Designing a minibinder against a Clostridiaceae radical SAM protein

A cysteine sits in a loop of this target, a radical SAM protein from Clostridiaceae, followed by a methionine and a leucine. That greasy stretch lies between an aspartate and a helix bearing glutamates, and an 84-residue minibinder reaches across the whole site with its third and fourth helices.

The target sequence, which may be a single domain of the protein: MEDKILVITSSILDQGALPENRRAGHGPLSVVSDLIDLGVNLVPVPNISKHFDLYRKDITKEEYTEEAYQKYIKSHLVPLVNEVMERVRNGATFLGILSYGADETQRVEPESSPIMIELFRLFDRNCMLTPYYEIKENLPPEEMELIISEIAVSLSI

The starting binder: MEDIEELIEAAKELYEALDDEDKERLAEAIRELLAIAEESGGDGEELIERLLRVIIRNFARRLFYKVRNNPEQRRLFERFKSFR

Here is the predicted structure of the unmutated complex.
């Protein structure tokens, strides 16, 4: 079986990490079942912003700086991207990134998220084209089906 | 987002950059898309454009898997990264 990689934001697997008013449900999003059926390996991006806040406030007790946050983001994303790139060099197919856009503090959106900006930058410097799929809050079922179909088409090419 | 004319231009540009194997695969994918369009009788223009965009993006991805250390790699990547 071929190694097929989709990088996902962690809320796709763990809705419990979101504020209750931003959850689509109590467990993994239903799309996960469809991705399992397609045989896709799901590689989660951790909730880096929450992890940084806990680390800063509870462990180091340091005040926020943008420089520290950017360094923290890189420390988590560089190993993830390097692992994806290594698997691709060994024959894996990189399908792109699937995000759940529910909450700015926990969202991974390209335009407003330093996490997404860095993630795309890391893939871009490898000249790795990164398809991007976003599950918006209250996405209609027919649009969800189109996202799944686009991923499935990517598998047949 | 790109209109149909921009998608066709992108597909032509991509075709010229692909190796012979992937040129043939892209042509086959386009023929299948045209068959779908003909069956729809023109009613599915938005779906056809969406599928064409998916086809372009996937063959561009194949290009960048295969074309490493090519002097044009960065230019081609910048051309097609908007299809992500």

All structures and outcomes here are computed, and none has been checked by experiment. Each design is made from the best so far, the incumbent, and compared with it. Substitutions are always in the binder.

The first design changes L to A at position 33 and is predicted to bind about as well as the start. Neither side chain, on the binder's second helix, makes lasting contact with the target. The starting design remains the incumbent.

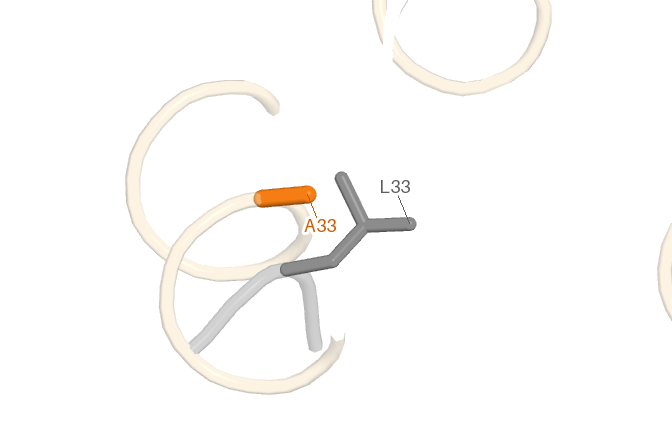
L to A at position 33, with no target residue near enough to draw; close-ups show the old side chain in gray, the new in orange and target residues in blue. Each close-up shows one of several predicted models, with close polar atoms joined by dashes; a bond that most other predictions lack is treated as absent in the text.

K to N at position 81 is also computed to be neutral. The lysine, on the fourth helix, forms a salt bridge with the target's D124, while the shorter, uncharged asparagine only grazes the target's L129. That bridge seems dispensable, perhaps because the binder's R84 also pairs with D124. The incumbent stands.

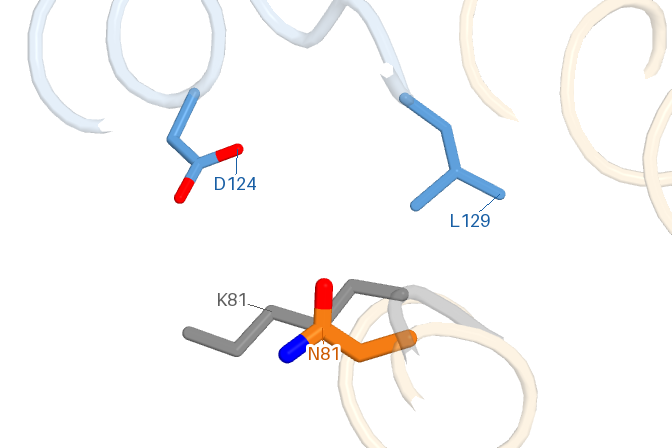
K to N at position 81, with the target's D124 and L129.

With L to Y at position 51, the design is predicted to bind much better. The leucine, on the third helix, has no stable contact with the target. Tyrosine lies against the target's S149, E150 and V153 and hydrogen-bonds to S149. A long ring with a polar tip probably suits this partly greasy, partly polar helix face. This design becomes the incumbent.

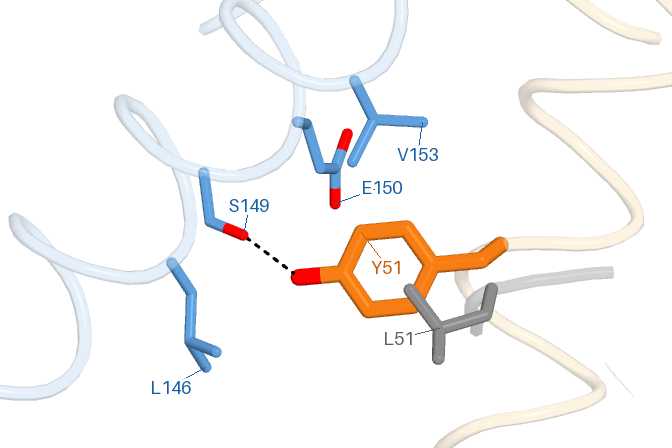
L to Y at position 51, with the target's L146, S149, E150 and V153.

Next door, R to Y at position 50 is computed to be unfavorable. The arginine rests against the target's L146 and E150 and forms a salt bridge with E150. Tyrosine still touches and hydrogen-bonds to E150, but carries no charge, and the binder's Y51 loses its hold on the target helix. Either loss could explain the result, and R50 stays.

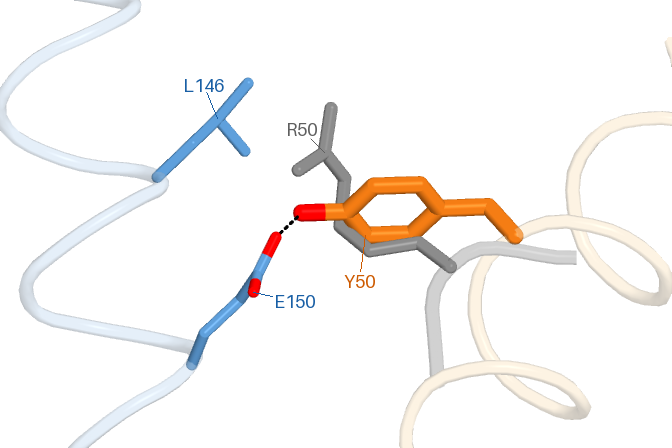
R to Y at position 50, with the target's L146 and E150.

Changing F to M at position 77 leaves predicted binding essentially level. From the fourth helix, the phenylalanine covers the target's D124, C127, M128 and L129, whereas methionine reaches only D124. New contacts from the binder's R61 to the target's M128, and from its Y65 to the target's M85 and V88, may compensate. The incumbent is unchanged.

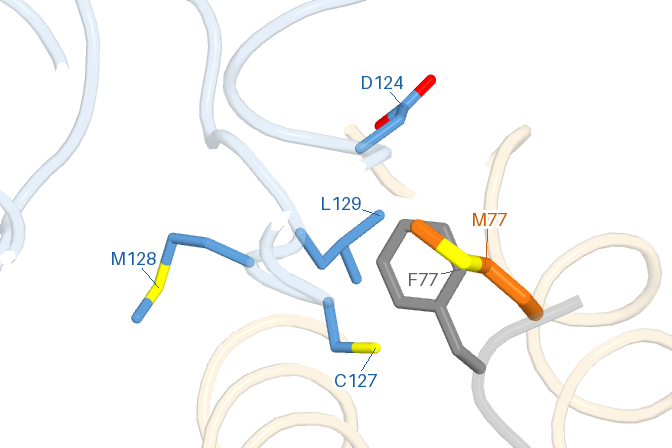
F to M at position 77, with the target's D124, C127, M128 and L129.

A design with Y to E at position 51 is predicted to bind worse. The binder settles in a different pose, where the glutamate merely brushes the target's R89 and the tyrosine's contacts with S149, E150 and V153 are gone. Losing the ring and bringing a negative charge toward the target's E150 plausibly both disfavor the earlier arrangement. Y51 is kept.

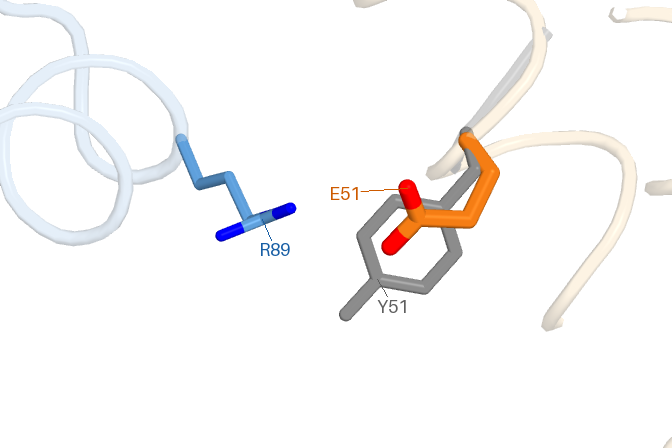
Y to E at position 51, with the target's R89 and the old binder superimposed on the new pose.

Y to K at position 51, together with F to L at position 77, is computed to be strongly unfavorable. No reliable placement of the binder emerges, so there are no new contacts to read. The pair removes one ring from the target's helix and another from its cysteine loop, and the cost cannot be divided between them. Neither substitution is retained.

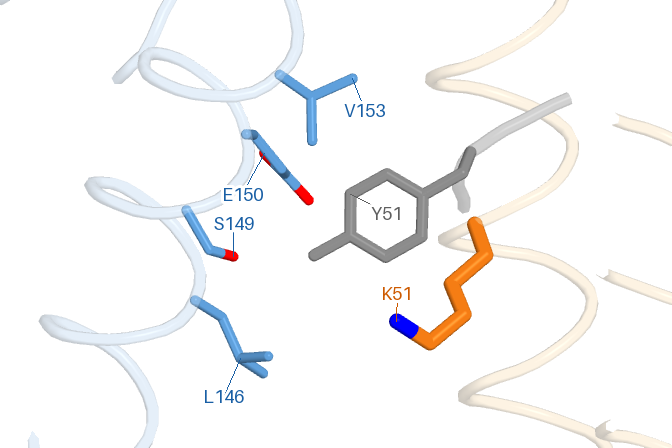
Y to K at position 51, with the target's L146, S149, E150 and V153.

The next design combines R to L at position 25 with R to Y at position 57, and is predicted to bind far worse. In the incumbent, R25 on the second helix has no persistent target contact, while R57 on the third leans on the target's P131 and hydrogen-bonds to Y133. The variant has no trustworthy pose. Its place in the interface makes position 57 the likelier cause, but the pair cannot establish that, and both substitutions are dropped.

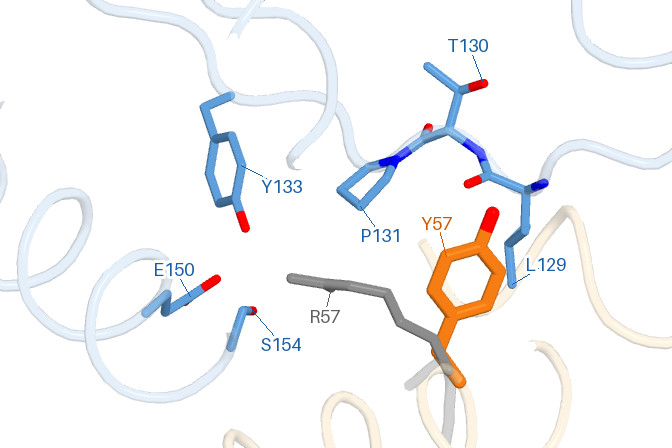
R to Y at position 57, with the variant superimposed on the earlier pose beside the target's L129, T130, P131, Y133, E150 and S154.

F to W at position 64 is computed to be unfavorable. The phenylalanine, on the third helix, sits against the target's L129. Tryptophan instead touches V88, C127 and M128 and hydrogen-bonds to the C127 backbone. Meanwhile, the binder's R61 and R74 lose hydrogen bonds to the backbone of the target's L129 and D124, respectively. The larger ring may make its contacts at its neighbors' expense, and F64 stays.

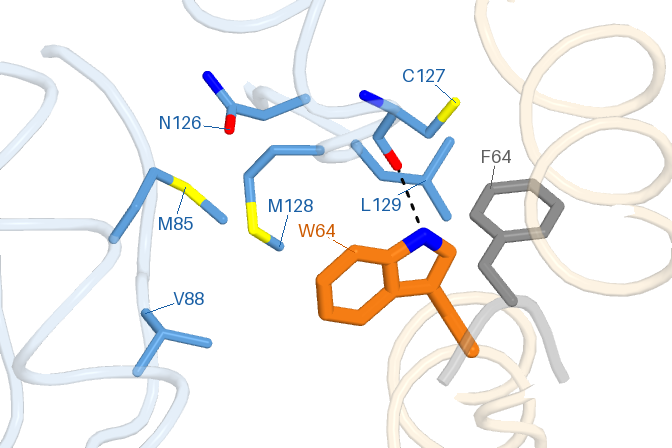
F to W at position 64, with the target's M85, V88, N126, C127, M128 and L129.

On its own, R to E at position 57 is predicted to bind much worse, and the binder cannot be placed with confidence. The arginine's contacts with the target's P131 and Y133 give way to a short acidic side chain, which would sit near both that nonpolar proline and the target's E150. Charge repulsion is a reasonable inference. The incumbent holds.

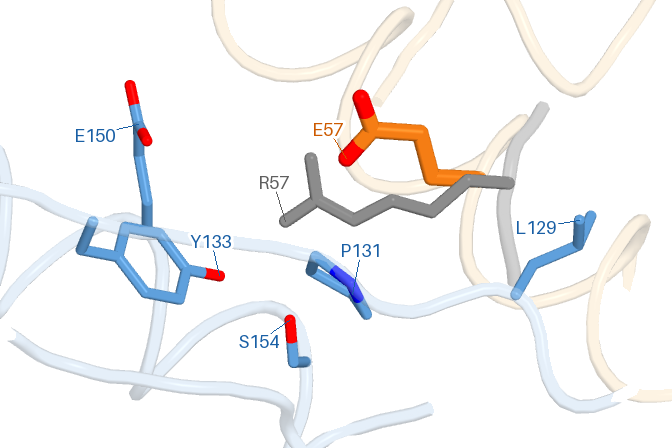
R to E at position 57, with the target's L129, P131, Y133, E150 and S154.

Pairing R to A at position 61 with F to V at position 77 gives a design that is predicted to bind worse. R61, on the third helix, hydrogen-bonds to the backbone of the target's F94 and L129. Alanine still touches L129, but its side chain cannot make those bonds, and valine keeps none of the phenylalanine's contacts. Either truncation could be responsible, and neither is carried forward.

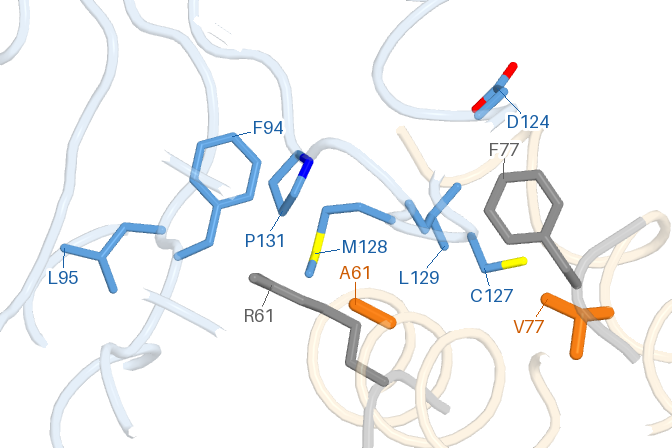
R to A at position 61 and F to V at position 77, with the target's F94, L95, D124, C127, M128, L129 and P131.

R to M at position 57 is computed to be favorable. Methionine gives up the hydrogen bond to the target's Y133, keeps the contact with P131 and adds one with L129. The binder's R61 also comes to lie against the target's F94 and M128. Position 57 evidently needs no positive charge, and a flexible, nonpolar chain seems to fit the leucine and proline better than arginine or glutamate does. This is the new incumbent.

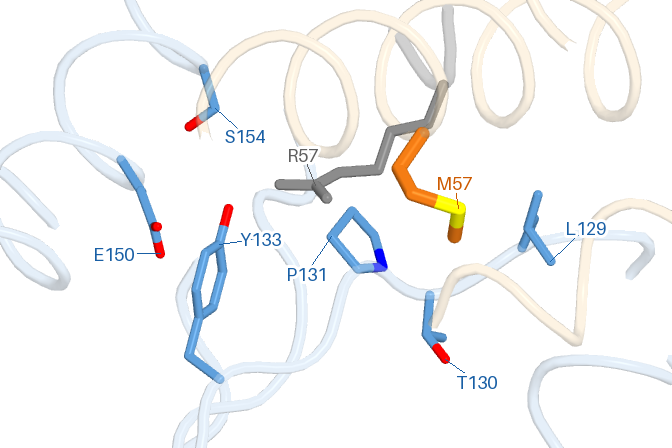
R to M at position 57, with the target's L129, T130, P131, Y133, E150 and S154.

Together, R to I at position 50 and R to E at position 84 are computed to be very unfavorable, and yield no dependable pose. In the incumbent, R50 forms salt bridges with the target's E143 and E150. R84, at the binder's tip, pairs with the target's D124 and contacts F120 and T130. The substitutions remove positive charge at both ends of the interface and put an acid near D124, though their separate effects are unknown. Both arginines stay.

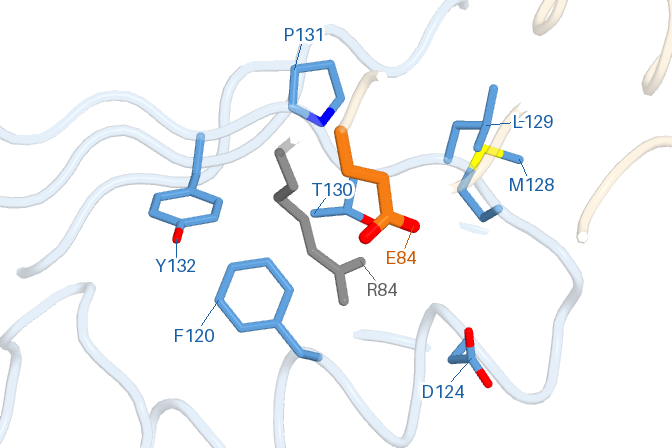
R to E at position 84, with the target's F120, D124, M128, L129, T130, P131 and Y132.

The design with R to Q at position 61 and F to Y at position 77 is predicted to bind better. Glutamine no longer lies against the target's F94 and P131, but it keeps the hydrogen bond to the F94 backbone and adds one to the L129 backbone. Tyrosine preserves the phenylalanine's contacts while hydrogen-bonding to the target's D124 and the L129 backbone. Both appear to satisfy polar groups around a greasy loop, and neither can be credited alone. The pair enters the incumbent.

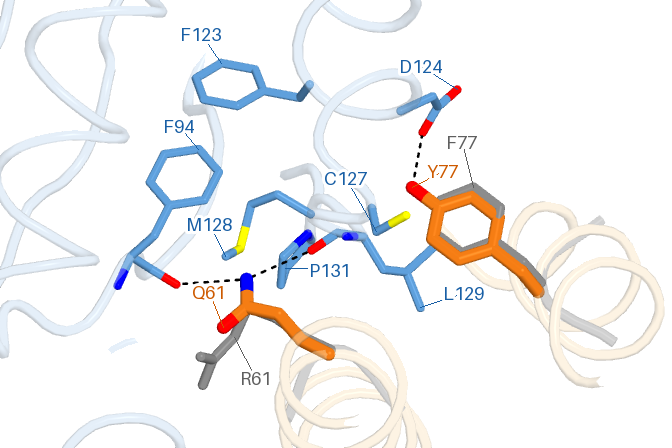
F to Y at position 77 and R to Q at position 61, with the target's F94, F123, D124, C127, M128, L129 and P131.

L to I at position 47 makes no appreciable difference to predicted binding. The leucine, on the third helix, only skims the target's L146, and isoleucine makes no lasting contact. A salt bridge appears between the binder's R53 and the target's E150 without shifting the outcome. L47 remains.

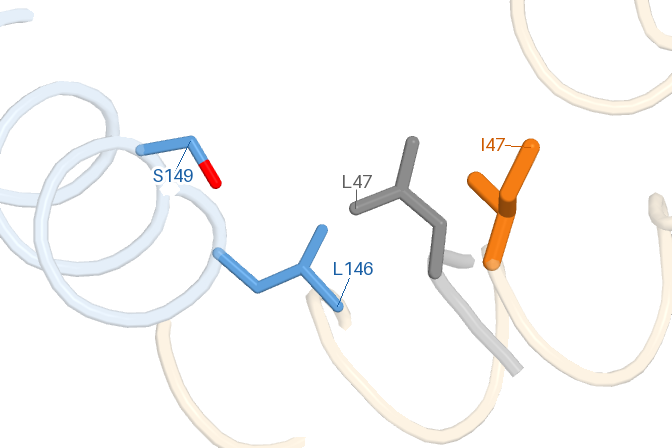
L to I at position 47, with the target's L146 and S149.

With R to Q at position 84, the binder is predicted to bind far worse. The arginine lies against the target's F120 and forms a salt bridge with D124. Glutamine does neither, instead touching T130 and hydrogen-bonding to its backbone, and the binder's Q61 loses its bond to the target's F94. Along with the earlier glutamate variant, this suggests a need for a long, positive side chain here. The incumbent keeps R84.

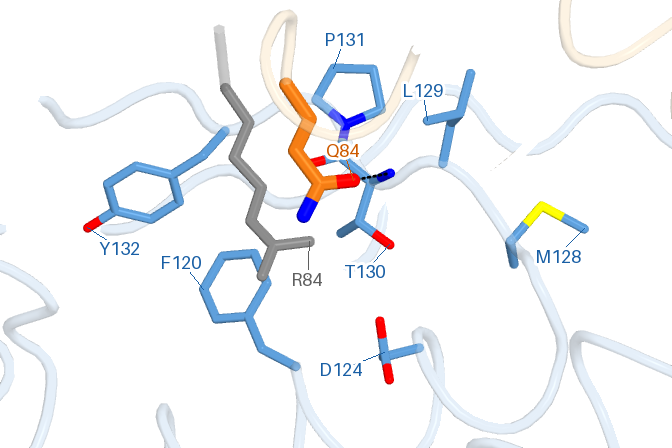
R to Q at position 84, with the target's F120, D124, M128, L129, T130, P131 and Y132.

The best design overall carries L to Y at position 51, R to M at position 57, R to Q at position 61 and F to Y at position 77. It is predicted to bind far better than the start, with a confidently modelled interface.

Its sequence: MEDIEELIEAAKELYEALDDEDKERLAEAIRELLAIAEESGGDGEELIERYLRVIIMNFAQRLFYKVRNNPEQRRLYERFKSFR

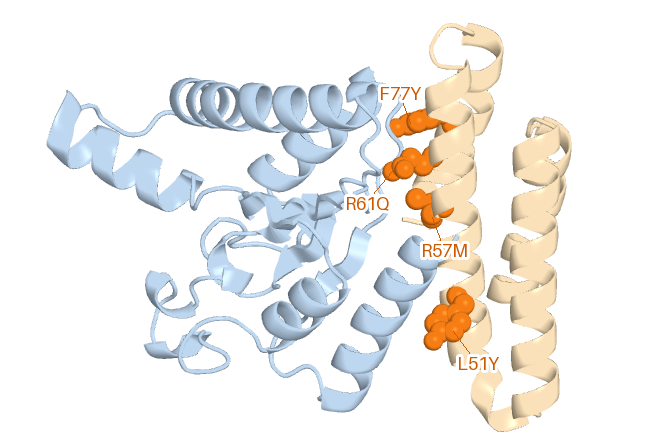
The whole final complex, with the target in pale blue, the binder in pale orange and side chains that differ from the start as orange spheres.

The predictions favor a binder with arginine at each end of the interface: position 50 facing the target's E143 and E150, and position 84 facing D124 and F120. Between them, they favor tyrosine at 51 against the target's S149 and V153, and a flexible, nonpolar methionine at 57 against L129 and P131. Around the cysteine loop, they favor phenylalanine at 64 and, as a pair, glutamine at 61 and tyrosine at 77, which offer hydrogen bonds to the target's backbone and D124.

They argue against acidic side chains at 51 or 57, removing the charge at 50 or 84, enlarging 64 to tryptophan, and shrinking 61 and 77 together. Positions 33, 47 and 81 appear indifferent to the substitutions tried.